User: The target is the 16S rRNA methyltransferase RsmD from Bacteroidota: MRVIGGQLRGRRFTPPKSFSGRPTTDFARESLFNILHHQMDMEGLKVLDLFGGTGSVTYEFASRGAASVLSVEKDRKASRFIKQTISDFQIEDIADVIAADVFGLMGNNIGSYDIIFADPPFEHPQIANLPNLLLQQSWLAPGGMIIVEHPPQLDFSKVPHFDRTRKYGQVCFSFFKP

The starting design is a 65-residue minibinder: QPRSSFREAKREVERRFDSQGDGFSFEEWEQLIRRLAERLNLSPDQRERLINIVLVRLAYERQRR

This is the structural model for those sequences.
Amino acid sequence: MRVIGGQLRGRRFTPPKSFSGRPTTDFARESLFNILHHQMDMEGLKVLDLFGGTGSVTYEFASRGAASVLSVEKDRKASRFIKQTISDFQIEDIADVIAADVFGLMGNNIGSYDIIFADPPFEHPQIANLPNLLLQQSWLAPGGMIIVEHPPQLDFSKVPHFDRTRKYGQVCFSFFKP
Amino acid sequence: QPRSSFREAKREVERRFDSQGDGFSFEEWEQLIRRLAERLNLSPDQRERLINIVLVRLAYERQRR
Repeated sequence: MRVIGGQLRGRRFTPPKSFSGRPTTDFARESLFNILHHQMDMEGLKVLDLFGGTGSVTYEFASRGAASVLSVEKDRKASRFIKQTISDFQIEDIADVIAADVFGLMGNNIGSYDIIFADPPFEHPQIANLPNLLLQQSWLAPGGMIIVEHPPQLDFSKVPHFDRTRKYGQVCFSFFKP
Repeated sequence: QPRSSFREAKREVERRFDSQGDGFSFEEWEQLIRRLAERLNLSPDQRERLINIVLVRLAYERQRR
């Protein structure tokens, strides 16, 4: 896998073979960041990357000028890989990772972020509720945006503050702007 | 080096968490982070990042109880 754009463009990272998660493809990630590039200036943004996985989205935000990226990943092997990759890329001043269950953080203050990105396991029993759950938290800064990666079978168009959905193969990104 | 100052502050926070877990209240953590930020000349954004790391860790420790 590689970083697609920004200051880290072309840097490679190789997740352990024992990872059981579904990694976002380079195509889907490139398509997402093309949308964000045309919609906003990513420079100086505070980003929360929920269900960090391989960390691919964390590295991309950091590479493109985010002021901070906090990755949350429950799996200890995955979170250790993200921590090591942050060190290898020398982005400790921008990016951090914490081993925690995202659903377990709900109901707590964990700060305020300009972008909340979430890529839950597609089989997770709460994936259909996730946008509503995130909208109920105090985690989104004024003018901020929530982005949820999900299977095409889920339709979030009736969720409050829904902006749009974009489909790239077998994954969708849905955008919420309160 | 400005980046080494933030890394040192983050390591101090992490060492304190490893030794005490949730033994500090959030107010005690906030005071520690203020003192670190002044001593190491951290930006307001760097201070906020340390606070957010502590907030997430405290939330996680509560669930383990």

Where does it sit?

Model: Mostly, the binder's third helix lies across a nonpolar patch formed by the target's Ile98, Ala100, Leu105 and Ile110. Beside this runs an acidic stretch, target Glu92, Asp93 and Asp96, which meets binder Arg7 and Lys10 from helix 1 and Arg49 from helix 3. All structures and binding outcomes here are computed, and none is measured.

User: What does Y60W do to the binder?

Model: It is predicted to boost binding. Tyr60, on helix 3, rests against target Ala100. Tryptophan keeps that contact, reaches target Asp101 and hydrogen-bonds to the backbone of target Ala99, so its broader ring and NH donor probably suit this edge of the patch. Binder Arg7 also gains a salt bridge to target Asp93. This variant becomes the parent, the design on which further swaps are made.

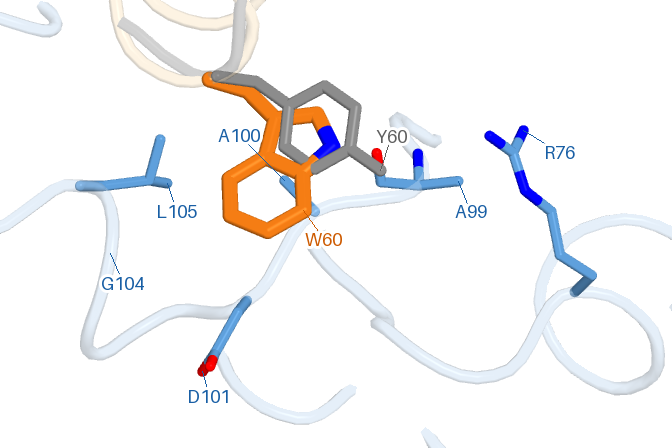
Y60W near target Ala99, Ala100 and Asp101, with the old side chain gray, the new one orange and target residues blue. Throughout, dashed lines are the polar contacts of just the one model drawn; the discussion ignores those that don't recur across predictions.

User: What about K10Q, R49K, I53Q and A59V together?

Model: This variant is far less likely to bind, by the model, and has no reliable placement on the target. In the parent, Lys10 and Arg49 pair with target Asp96, Ile53 lies against target Asp96 and Ile98, and Ala59 touches target Asn108. Removing a charge and making a nonpolar contact polar could both cost something, but no single swap can be blamed. The parent stays.

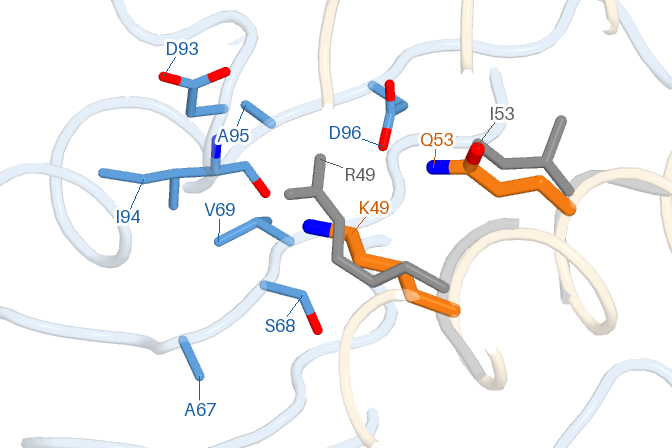
R49K and I53Q laid onto the parent's pose, near target Ser68, Asp93 and Asp96.

User: And Q63Y?

Model: The modelled interaction gets stronger, and Tyr63 is carried forward. Near the end of helix 3, both glutamine and tyrosine touch target Gly104. Glycine leaves the backbone exposed, and a flat ring may cover it better. Elsewhere, binder Arg64 no longer sits close to the like-charged target Arg76, while binder Arg7 loses its bridge to target Asp93.

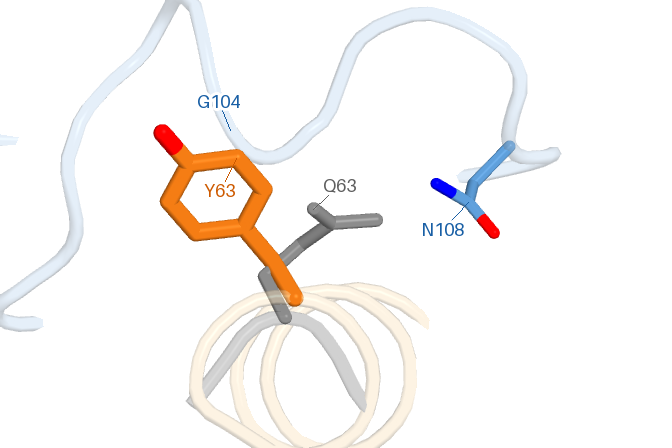
Q63Y beside target Gly104 and Asn108.

User: How does R7E fare?

Model: Predicted affinity is about the same, so the parent keeps Arg7. Glutamate still touches target Glu92 but cannot form arginine's salt bridge. Binder Ser4 gains a hydrogen bond to target Asp93, while binder Arg3 stops leaning on that residue and binder Asp45 loses its bridge to target Lys46. The positive charge at position 7 appears dispensable.

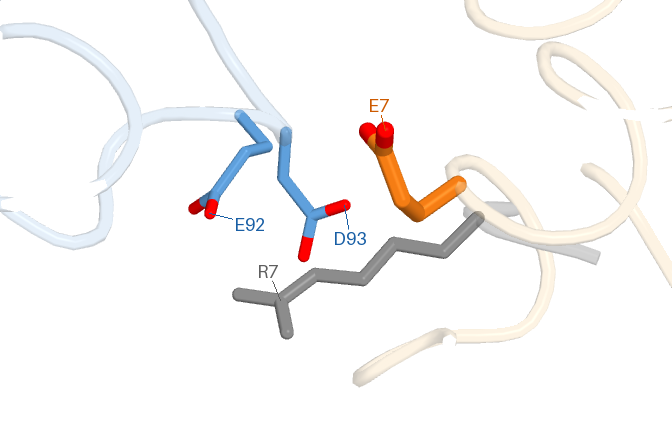
R7E beside target Glu92 and Asp93.

User: What happens with E48R, R49H, V56T and A59P?

Model: The set is predicted to diminish binding sharply and is dropped, with no trustworthy pose emerging. In the parent, Glu48 pairs with target Lys46, Arg49 grips the acidic stretch, Val56 sits in the nonpolar patch and Ala59 meets target Asn108. Charge repulsion, a hydroxyl in the patch and a proline disrupting helix 3 are all plausible causes that this variant cannot separate.

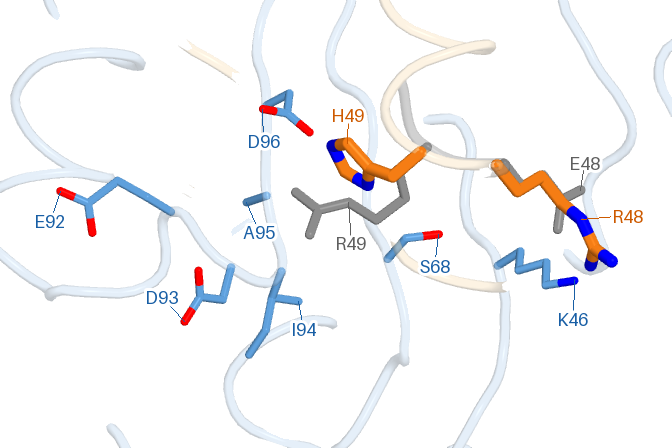
R49H and E48R laid onto the parent's pose, near target Lys46, Ser68 and Asp96.

User: What about R49A with L55R?

Model: Predicted affinity is higher, and both swaps enter the parent. Arg49 makes a salt bridge to target Asp96 and hydrogen bonds to the backbone of target Glu92, Asp93 and Ile94, whereas alanine only grazes target Ser68. Further along helix 3, Arg55 lies against target Asn109 and Ile110, just as leucine does. Binder Lys10 gains a hydrogen bond to the target's Glu92 backbone.

These contacts do not readily explain the gain, and neither swap is isolated. One possibility is that Arg49's bonds barely repay the cost of stripping water from its charge.

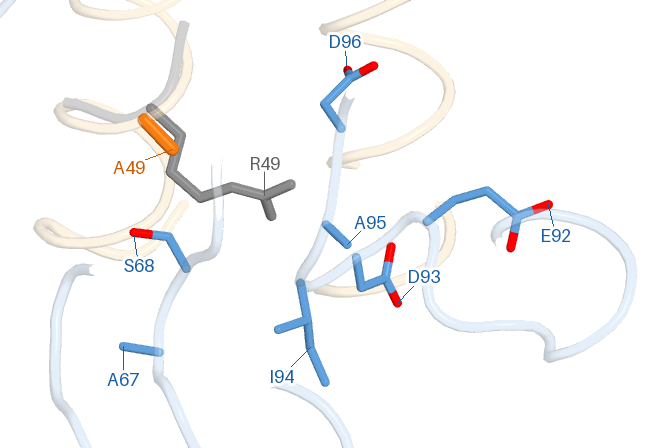
R49A near target Ser68, Glu92, Asp93, Ile94 and Asp96.

User: What does D45N do?

Model: It is predicted to be harmless but brings no gain, so it is not kept. Asp45, early in helix 3, forms a salt bridge with target Lys46, while asparagine merely brushes target Ala67. That bridge seems to contribute little.

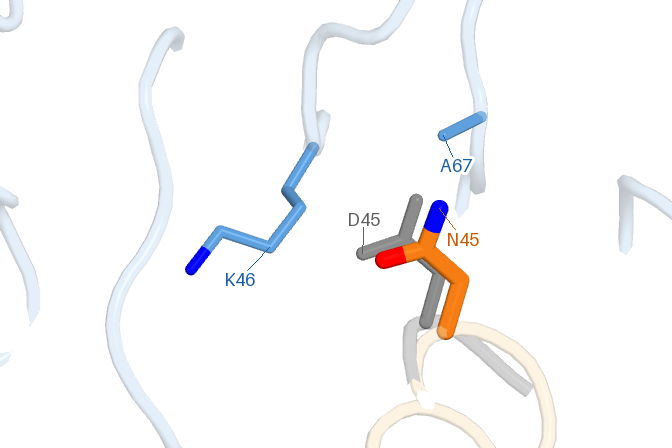
D45N beside target Lys46 and Ala67.

User: And W60L?

Model: The modelled interaction gets weaker, so Trp60 stays. Leucine still touches target Ala100 but gives up tryptophan's contact with target Asp101 and its hydrogen bond to the target's Ala99 backbone. Binder Arg57 also comes off target Ile98. With tryptophan ahead of both tyrosine and leucine, this position seems to reward a large ring more than nonpolar character alone.

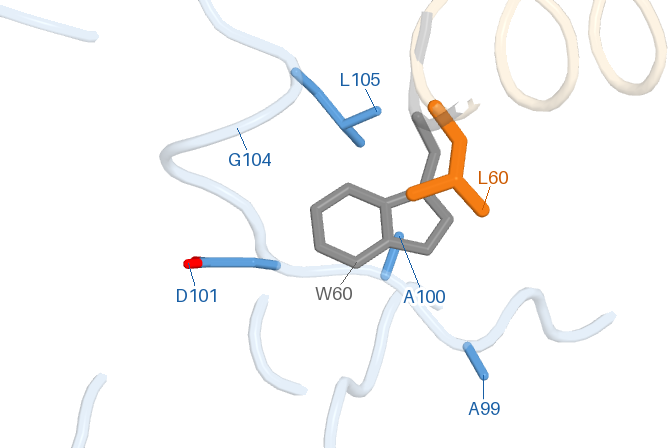
W60L near target Ala99, Ala100 and Asp101.

User: What comes of S4E, R7I, A49F and I53Y?

Model: Together they are predicted to be helpful, and this variant becomes the parent. On helix 1, Glu4 has no lasting contact where serine grazes target Asp93, and Ile7 lies against target Glu92 and Asp93 without arginine's salt bridge. On helix 3, Phe49 rests on target Ser68 and Asp96, a surface alanine hardly reaches. Tyr53 keeps isoleucine's contact with target Ile98 but loses the one with Asp96.

Binder Arg3 and Lys10 also gain hydrogen bonds to the backbone of target Gln90 and Ala95, respectively, and binder Trp60 reaches target Gly104. Filling the space at position 49 may help, but the credit belongs to the set.

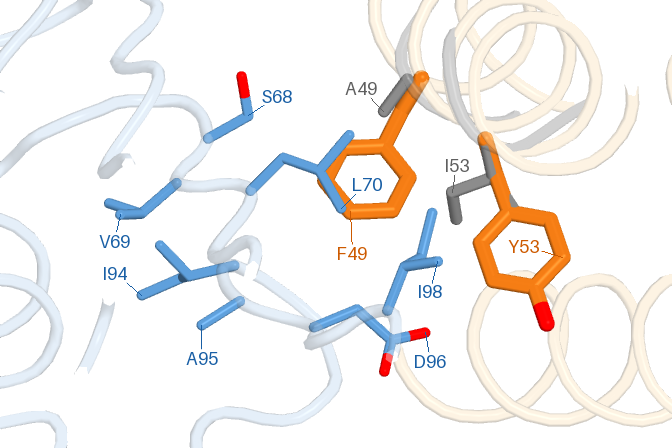
A49F and I53Y near target Ser68, Asp96 and Ile98.

User: How about S43T?

Model: The modelled interaction is essentially unchanged, and the parent stays. Neither serine nor threonine makes a lasting target contact from this binder loop, so the extra methyl group presumably has little to act on.

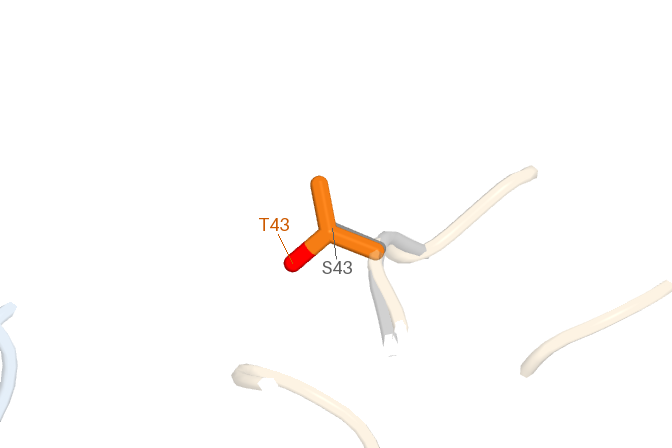
S43T, with no target residue close enough to draw.

User: What does D45N do in the current parent?

Model: Predicted affinity again holds about level, and Asp45 is retained. The salt bridge to target Lys46 gives way to a faint touch on target Ala67, while binder Phe49 picks up target Ala95. A neutral result in both backgrounds supports the idea that this bridge is optional, perhaps because binder Glu48 also pairs with that lysine.

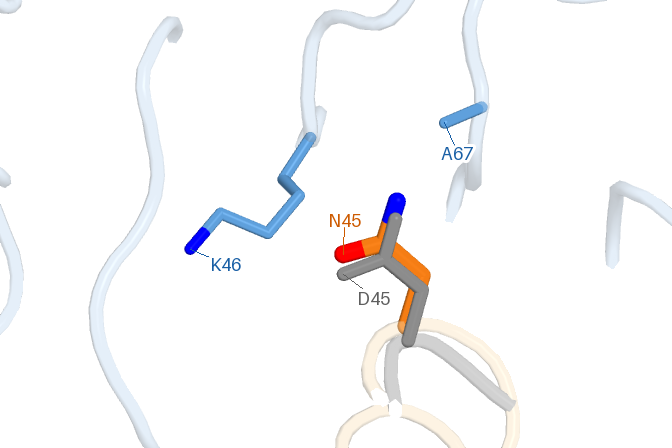
D45N in the current parent, beside target Lys46 and Ala67.

User: And K10R, E14D, Y53W and V56I together?

Model: This variant is about as likely to bind as the parent, by the model, and is not adopted. Ile56 keeps valine's contacts and adds target Leu70 and Val72. Trp53 stays on target Ile98 and adds packing and a hydrogen bond with target Asp96. Binder Phe49 also touches more of the target, though binder Trp60 leaves target Gly104.

On helix 1, the shorter Asp14 loses glutamate's salt bridge to target Lys83. Arg10 still pairs with target Asp96, but loses the bond to the target's Ala95 backbone and brings its positive charge near target Lys83. Gains and losses may cancel.

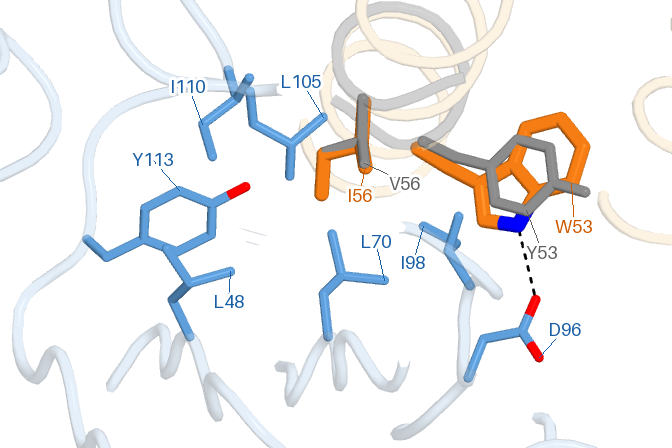
V56I and Y53W near target Leu70, Asp96, Ile98, Leu105 and Ile110.

User: What about V56Q?

Model: It is predicted to be very harmful, so Val56 stays. Valine nestles among the target's Ile98, Leu105 and Ile110. Glutamine loses target Leu105, reaches target Leu70 and hydrogen-bonds to target Tyr113, while binder Phe49 gains some packing. The likely problem is burying a polar amide among nonpolar side chains, a cost the new hydrogen bond does not repay. As a lone swap, it marks position 56 as sensitive.

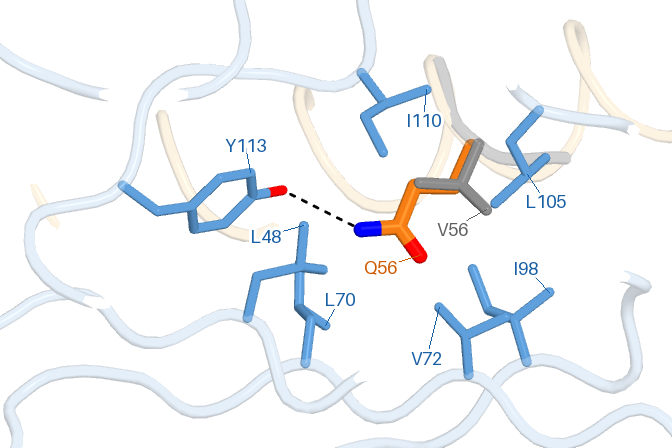
V56Q among target Leu70, Ile98, Leu105, Ile110 and Tyr113.

User: How does R15A fare?

Model: It is predicted to leave binding much the same, and the parent is unchanged. Neither arginine nor alanine holds a steady target contact from this spot on helix 1, and both suit a helix, which probably explains the tolerance.

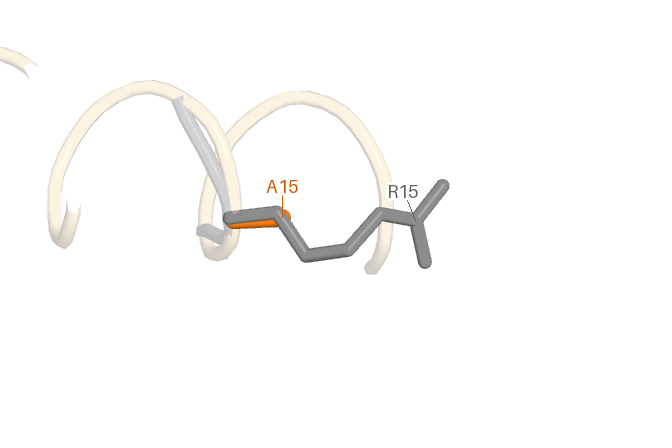
R15A, with no target residue near enough to show.

User: What happens with F6V, K10E, F49E and R55P?

Model: Predicted affinity is far lower, with no dependable pose, and the swaps are discarded. In the parent, Phe6 touches target Asp93, Lys10 and Phe49 both meet target Asp96, and Arg55 lies on target Asn109 and Ile110. The new glutamates would face an acidic surface, and proline could distort helix 3, though their separate effects are unknown.

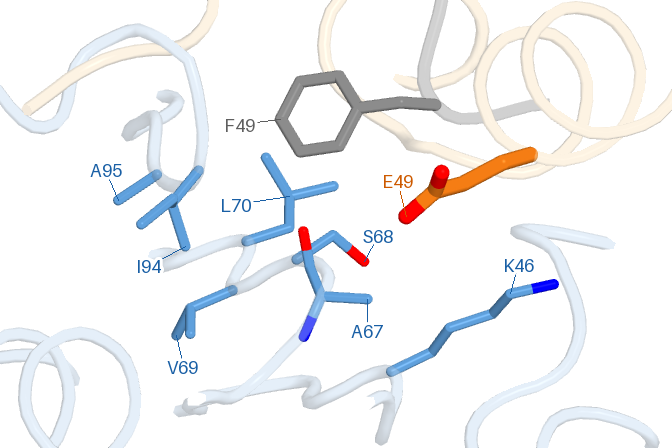
F49E laid onto the parent's pose, near target Ser68, Ile94 and Ala95.

User: Which design comes out best overall?

Model: It is the parent formed by S4E, R7I, A49F and I53Y, which also carries L55R, Y60W and Q63Y. Its predicted affinity is far higher than the starting design's, and its interface is modelled with confidence.

Its sequence is: QPRESFIEAKREVERRFDSQGDGFSFEEWEQLIRRLAERLNLSPDQREFLINYVRVRLAWERYRR

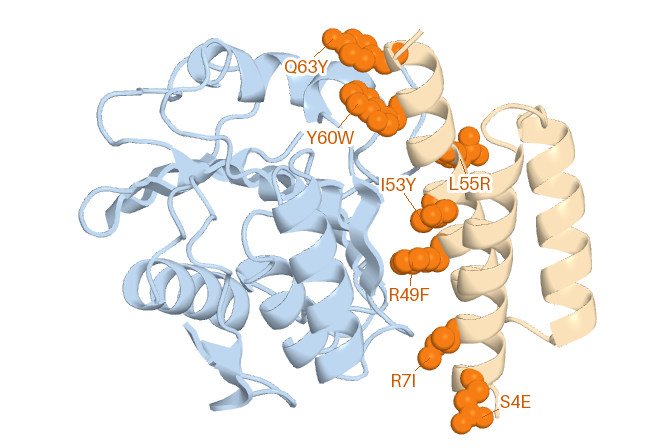
The whole final complex, with the target pale blue, the binder pale orange and side chains that differ from the start as orange spheres.

User: What does this target want from a binder?

Model: The predictions favor an intact helix across the target's nonpolar patch. Single swaps give the clearest lessons: a nonpolar side chain such as valine at binder position 56, against target Ile98, Leu105 and Ile110; tryptophan at 60, over target Ala100 and Asp101; and tyrosine at 63, on target Gly104. Binder Ile7, Phe49, Tyr53 and Arg55 are supported only as parts of combinations, as is keeping a positive residue at position 10 facing target Asp96.

The salt bridges from binder positions 7 and 45 appear optional, and positions 15 and 43 tolerate the swaps tried. The predictions argue against a polar amide at 56 or shrinking Trp60 to leucine. Less certainly, since these come in groups, they also disfavor prolines in helix 3 and acidic side chains at binder positions 10 and 49.